# Mutating a nanobody against CutA

The target was the bacterial divalent-cation tolerance protein CutA.

Target sequence: MRFTLHAFVMTTQRSSPLLVLTTVAKKSDAASLARRLVSEKLAACVTTLPAAKSCYVWKNKLCSETEFLLVIKTLTRHFPRLEKRLREIHPYECPEILGLPASRVSRTYLAWLRQAID

Starting nanobody, numbered sequentially rather than by an antibody scheme: QVQLQESGGGLVQAGGSLRLSCAASGRTSSTASMGWFRQAPGKEREFVAAIILIDDFTKYVDSVKGRFTISRDNSKNTVYLEMNSLKPEDTAVYYCGARLRLFGKPIRAENYDYWGQGTQVTVSS

Computed backbone of the complex, before any changes:
């Protein structure tokens, strides 16, 4: 779908909800990241999912690790600052930082989300 | 395939400064990051600082933030560690390490591919 440089469309996209995924190895790191991101108003909420399994290939070997998945609820306009901050405080050298736009969101939840990180 | 040579270690009084250098040679074009680890007697090799060579992004262990600075020269084959406000607990053998690939895993010594021989840093009280 093609978008014009119409101000209303650009404003909606910048204020749209974004889920950002990242993973850490330790529960304490997940808690620390969540607390820092919310307190710094880079995220409205961070939900931590335990017991995630990450399977990958490293040095030609199939590897598996247990991790914690953080689902970071923020706005699209916050992603540049959020990404930079995650790279600074994340315990990994090259952390997973994946942004997933929310195509639909309940009206009252979006209002709260915007208020929380204004 | 990559050879790393550290230099710049020595004895210094607490509060003093040292600059470590790590010269990389060989097939350096595939190196994704370089970093410094340290090992005190009876302890495991611990992360100190790293620089990601694609964009010069730097990372530090909390105990050295504000005191240590990692950087590299214009050739991008030499990495430095400027150590200021040194404390006796900074005493260790400092190792330069290189990682061929960045990956979303914890910064750990076992995941680095090449190492230098180490340089001793001793901070007297």
């Amino acid at each position: 779908m093609r978008f014009t440089l119409h101000a209303f469309v650009m404003t909606t996209q910048r204020s749209s909800p974004l889920l950002v995924l990242t993973t850490v190895a330790k529960k304490s790191d997940a808690a620390s990241l969540a607390r820092r991101l919310v307190s710094e108003k880079l995220a409205a909420c961070v939900t931590t999912l335990p017991a995630a399994k990450s399977c990958y290939v490293w040095k030609n070997k199939l590897c598996s690790e247990t991790e914690f998945l953080l689902v970071i609820k923020t706005l699209t306009r916050h992603f540049p600052r959020l990404e930079k901050r995650l790279r600074e405080i994340h315990p990994y050298e090259c952390p997973e930082i994946l942004g997933l736009p929310a195509s639909r969101v309940s009206r009252t939840y979006l209002a709260w989300l915007r208020q929380a990180i204004d | 395939q990559v050879q790393l040579q550290e230099s710049g270690g020595g004895l210094v009084q607490a509060g003093g400064s040292l600059r470590l250098s790590c010269a990389a040679s060989g097939r350096t074009s595939s190196t994704a990051s370089m970093g410094w680890f340290r090992q005190a007697p009876g302890k495991e090799r611990e992360f100190v600082a790293a620089i990601i060579l694609i964009d010069d992004f730097t990372k530090y262990v909390d105990s050295v933030k504000g005191r240590f600075t990692i950087s590299r020269d214009n050739s991008k084959n030499t990495v430095y560690l400027e150590m200021n406000s040194l404390k006796p607990e900074d005493t260790a053998v400092y190792y330069c390490g290189a990682r061929l690939r960045l990956f979303g895993k914890p910064i750990r010594a076992e995941n680095y591919d090449y190492w230098g021989q180490g340089t001793q840093v001793t901070v007297s009280s």

All the structures and binding outcomes here were predicted by computation, and none was measured in an assay.

1. The first mutant carried K59E in CDR2 and D113Y in CDR3, and its predicted affinity was lower than that of the starting nanobody, our baseline. Binder K59 had hydrogen-bonded to the backbone of target R87, H90 and Y92, while binder D113 had formed a salt bridge with the target's own K59. The mutant could not be placed reliably. Glutamate cannot donate hydrogen bonds as lysine does, which may have been part of the cost.

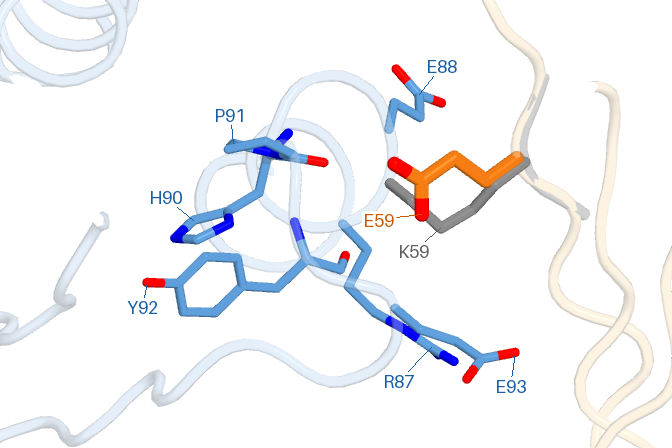
K59E, laid onto the baseline pose near target R87, H90, Y92 and E93, with the old side chain gray, the new one orange and target residues blue. Here and below, any dashes link polar atoms that lie close in one sampled model; the text goes by what most predictions agree on, which may be fewer bonds.

2. R101Q with D113T, both in CDR3, was predicted to be neutral, so the baseline stayed. Glutamine rested against target W58 as arginine had, while threonine gave up the salt bridge to target K59. Apparently neither original charge was essential.

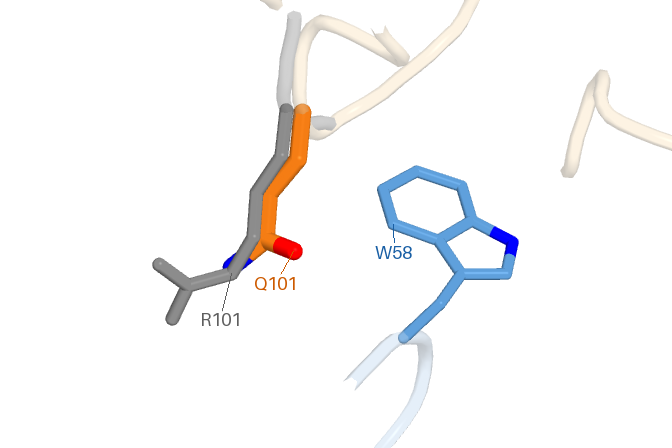
R101Q beside target W58.

3. S33R in CDR1 with F57S in CDR2 was disfavored by the calculation. Binder S33 had hydrogen-bonded to target E93, and F57 had lain against the helical target residues R87 and E88. No dependable pose emerged, so crowding at 33 and lost packing at 57 both remained possible causes.

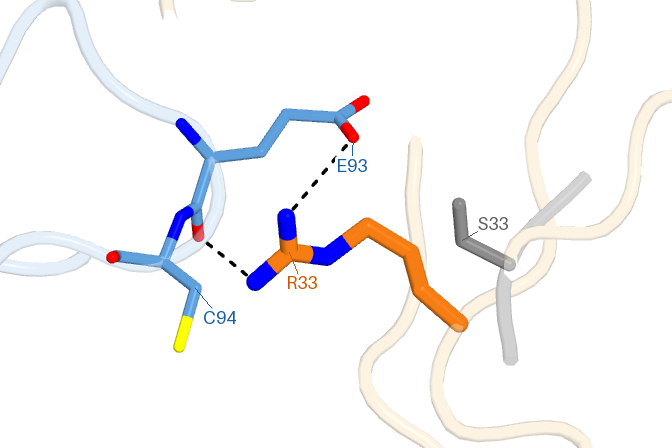
S33R near target E93 and C94.

4. F57D alone left predicted affinity about the same and was not kept. Aspartate replaced the ring's packing with a salt bridge to target R87, while binder I107 lost touch with target Y92. The charge pairing may have offset the lost packing.

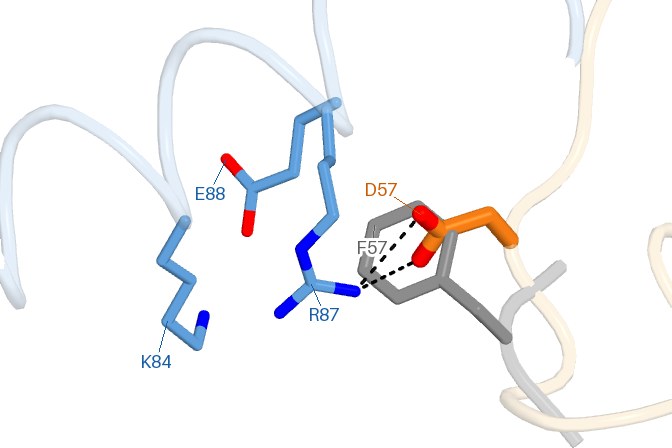
F57D with target K84, R87 and E88.

5. The CDR3 mutant R101H with P106L was expected to be a weaker binder. The arginine had leaned on target W58 and the proline on target Y92. The new binding geometry was too uncertain to show which mutation mattered.

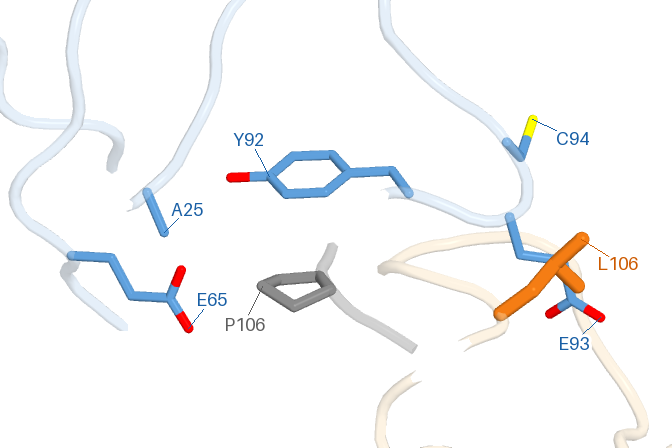
P106L, overlaid on the baseline pose, near target E65, Y92 and E93.

6. Next came F57W and, in CDR3, R99W, a pair predicted to be deleterious. It enlarged the ring facing target R87 and E88 and removed the charge that had paired with target E93. Two tryptophans may have been hard to accommodate, but there was no trustworthy pose to check.

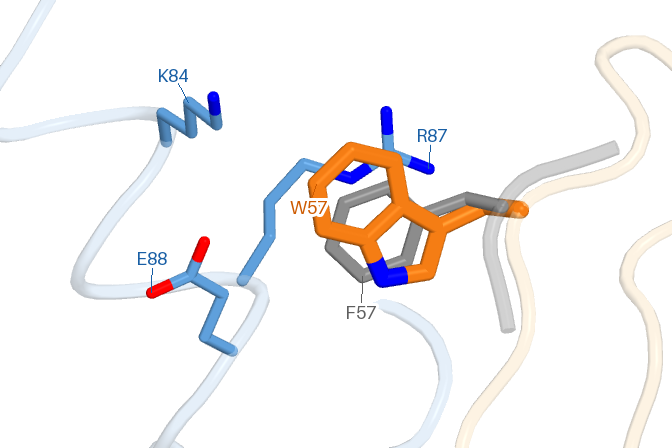
F57W beside target K84, R87 and E88.

7. With D55W in CDR2 and P106W, predicted affinity was lower. Binder D55 had formed a salt bridge with target R87, which tryptophan cannot do, and P106 had sat against target Y92. The mutant's placement was again unresolved, leaving lost charge and added bulk as candidate reasons.

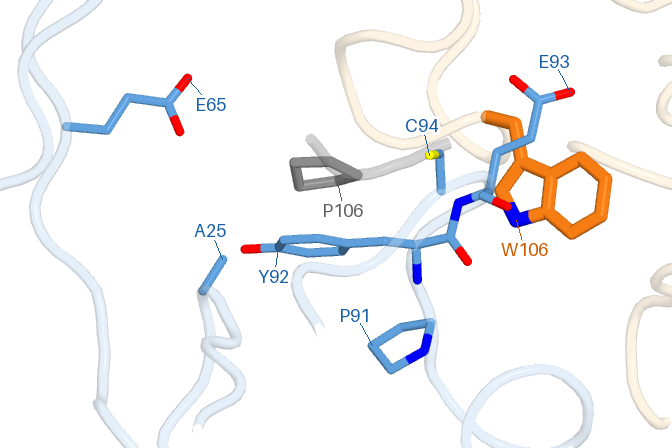
P106W, superimposed on the baseline pose, near target P91, Y92 and E93.

8. G104R with P106R, both in CDR3, was strongly favored and became the baseline. Glycine had only grazed target Y92 and C94, whereas R104 lay against Y56 and formed salt bridges with E65 and E67 on the target's strands. R106 traded proline's contact with target Y92 for a salt bridge to target D29, despite the like charge of target K26 nearby. Binder F103 also gained backbone hydrogen bonds to target E93 and C94, though it left Y56. Long, positive side chains seemed to suit this acidic surface, but neither mutation was tested alone.

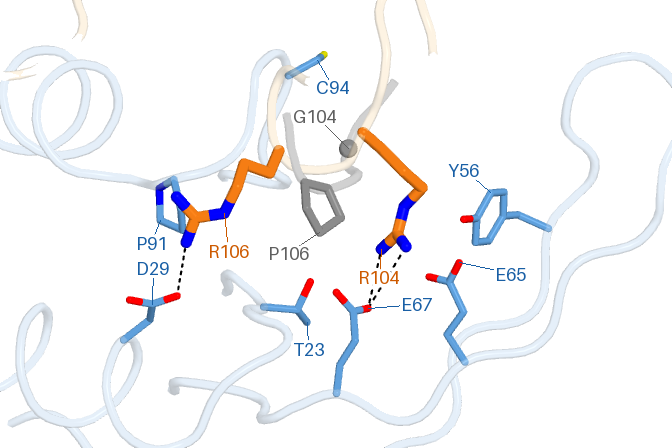
G104R and P106R among target D29, Y56, E65 and E67.

9. F103R with R104Y gave a much lower predicted affinity. Binder F103 had packed against target W58, and R104 had paired with target E65 and E67. No convincing pose was found. Tyrosine cannot replace those salt bridges, a plausible cost, although F103R may also have contributed.

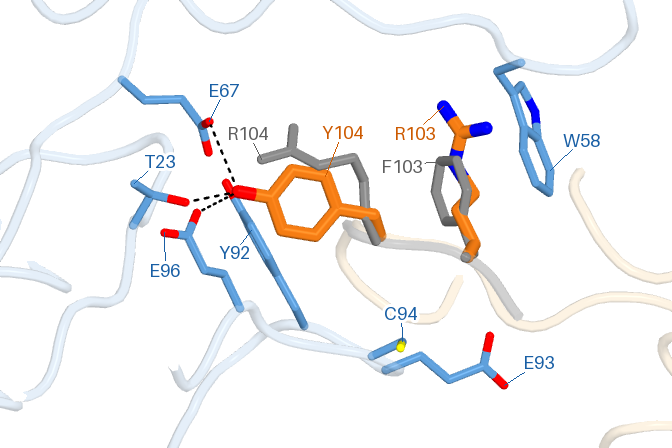
F103R and R104Y with target W58, E67, E93 and E96.

10. R99N with N111S, both in CDR3, was predicted to be beneficial, and both were carried forward. Position 99 went from a salt bridge with target E93 to a glancing contact, and position 111 only brushed target K59 before and after. These contacts did not explain the gain.

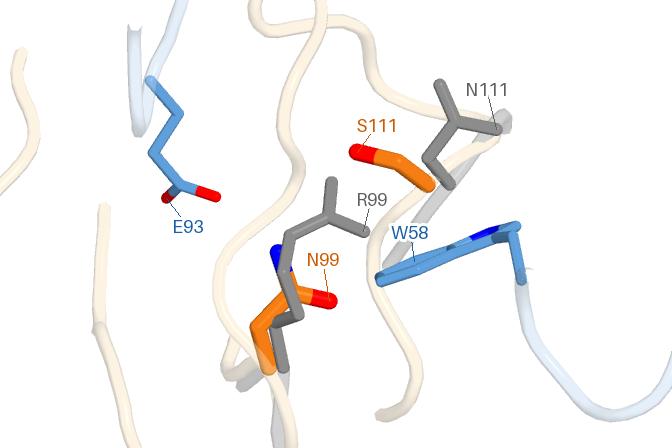
R99N and N111S near target W58 and E93.

11. S33R, this time alone, was disfavored. Serine's hydrogen bond to target E93 gave way to packing and a salt bridge with the same residue. Notice that opposite charges were not enough: the site probably suited a small polar group better than a long one.

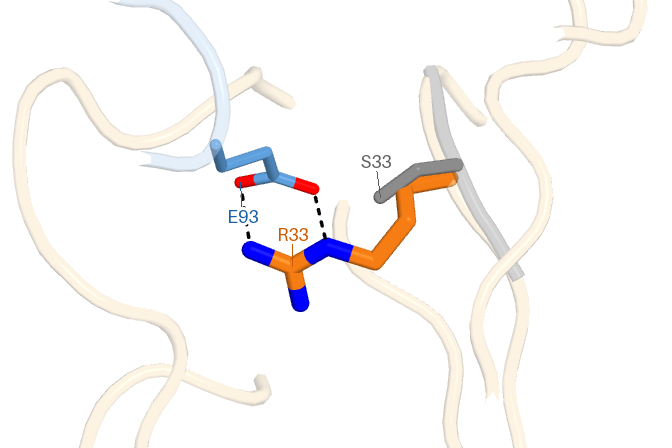
S33R beside target E93.

12. The mutant combining D55Y and D113W was expected to be a weaker binder. Y55 made no lasting contact in place of the salt bridge to target R87, and W113 exchanged the bridge to target K59 for packing against that lysine and W58. Since D113 had seemed dispensable in mutant 2, the loss at 55 was the likelier cause.

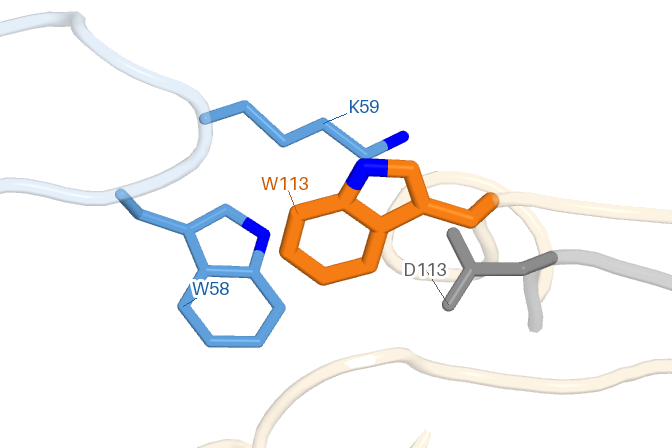
D113W with target W58 and K59.

13. S33H together with D55Y was predicted to be strongly deleterious. Histidine kept a hydrogen bond to target E93 and added packing, but the bridge from 55 to target R87 disappeared. As in the previous mutant, binder F57 also lost contact with target E88. That pattern pointed toward D55Y, though bulk at 33 may have added to the penalty.

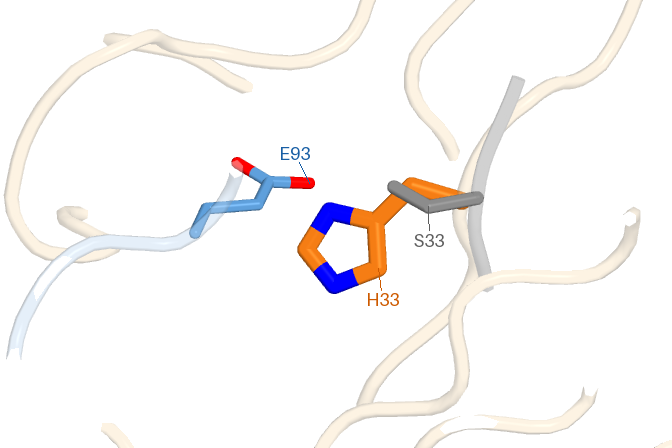
S33H next to target E93.

14. The calculation disfavored F57Y combined with the CDR3 mutation K105H. Y57 still touched target R87 but no longer E88. H105 preserved lysine's packing and its backbone bond to target E93, but made a hydrogen bond to target E65 instead of a salt bridge. Either change could have been responsible.

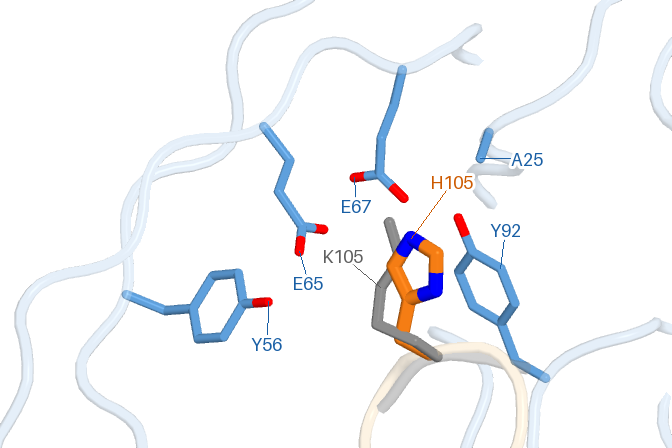
K105H among target Y56, E65, E67 and Y92.

15. F103L was predicted to be neutral and was not adopted. Like phenylalanine, leucine packed against target W58 and E93 and made backbone hydrogen bonds to E93 and C94. Elsewhere, binder N99 gained hydrogen bonds to target K59 and E93, while R104 lost its bridge to target E65. The aromatic ring appeared unnecessary.

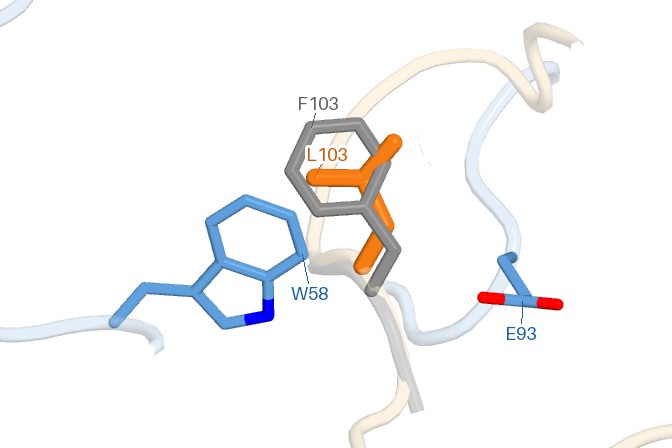
F103L beside target W58 and E93.

16. F103A was expected to give a stronger binder and joined the baseline. Alanine no longer packed against target E93, but kept the W58 contact and the backbone bonds. Binder R101 gained a backbone hydrogen bond to target W58, while R104 and K105 lost their bridges to target E65. N99 gained the same bonds as with leucine, so those alone could hardly explain the result. Perhaps only a much smaller side chain let the loop settle around W58.

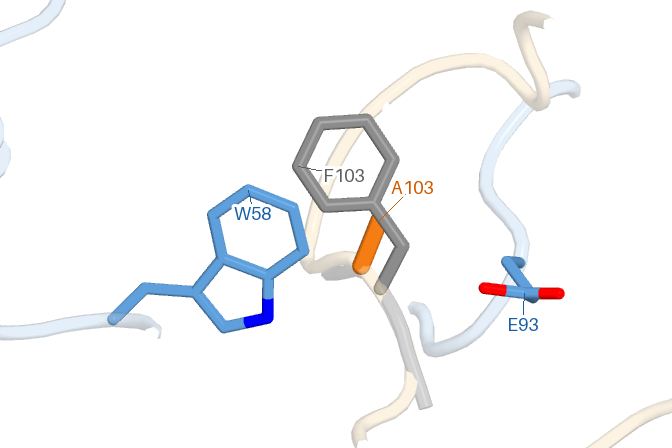
F103A beside target W58 and E93.

17. For N99R with R106T, predicted affinity was far lower. R99 restored the salt bridge to target E93, but T106 lost the one to target D29 and merely skimmed P91 and Y92. Binder R101 and L102 also lost their backbone hydrogen bonds to target W58. These losses apparently outweighed the gains, which included a renewed bridge from binder K105 to target E65.

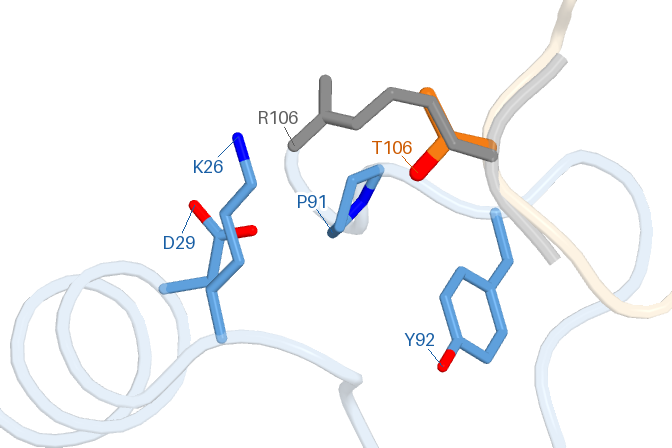
R106T near target K26, D29, P91 and Y92.

The best design overall was mutant 16, which carried R99N, F103A, G104R, P106R and N111S. Its predicted affinity was far higher than that of the starting nanobody, and its interface was modelled with confidence.

Final sequence: QVQLQESGGGLVQAGGSLRLSCAASGRTSSTASMGWFRQAPGKEREFVAAIILIDDFTKYVDSVKGRFTISRDNSKNTVYLEMNSLKPEDTAVYYCGANLRLARKRIRAESYDYWGQGTQVTVSS

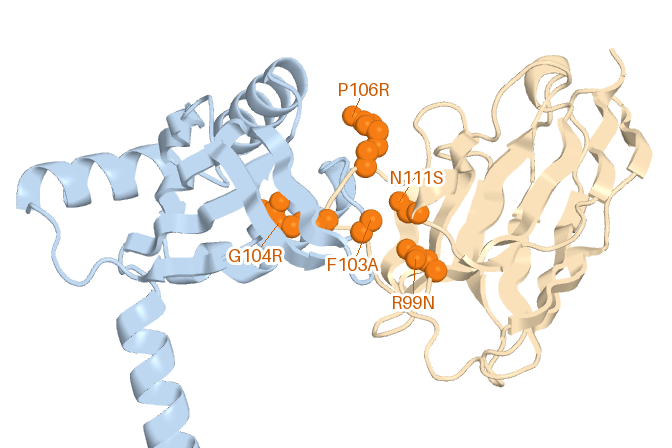
The whole final complex, with the target pale blue, the binder pale orange and side chains that differ from the start as orange spheres.

So what did this target want? The predictions favored arginines at binder positions 104 and 106, introduced as a pair. In the final model, R104 lay against target Y56 and paired with E67 and E96, while R106 reached target D29. They also favored small side chains near target E93: serine at 33, alanine at 103 and, alongside S111, asparagine at 99. The binder's backbone from 101 to 103 and at 105 bonded to target W58, E93 and C94, and binder Y112 also hydrogen-bonded to E93. In CDR2, the favored design kept D55 paired with target R87, F57 against the helix, and binder K59 bonded to the target's backbone.

Aspartate was tolerated at 57, as were glutamine at 101 and threonine at 113 together. The predictions argued against arginine at 33 and, on the evidence of paired mutations only, against aromatic residues at 55 or giving up the positive side chains at binder positions 59, 104, 105 and 106.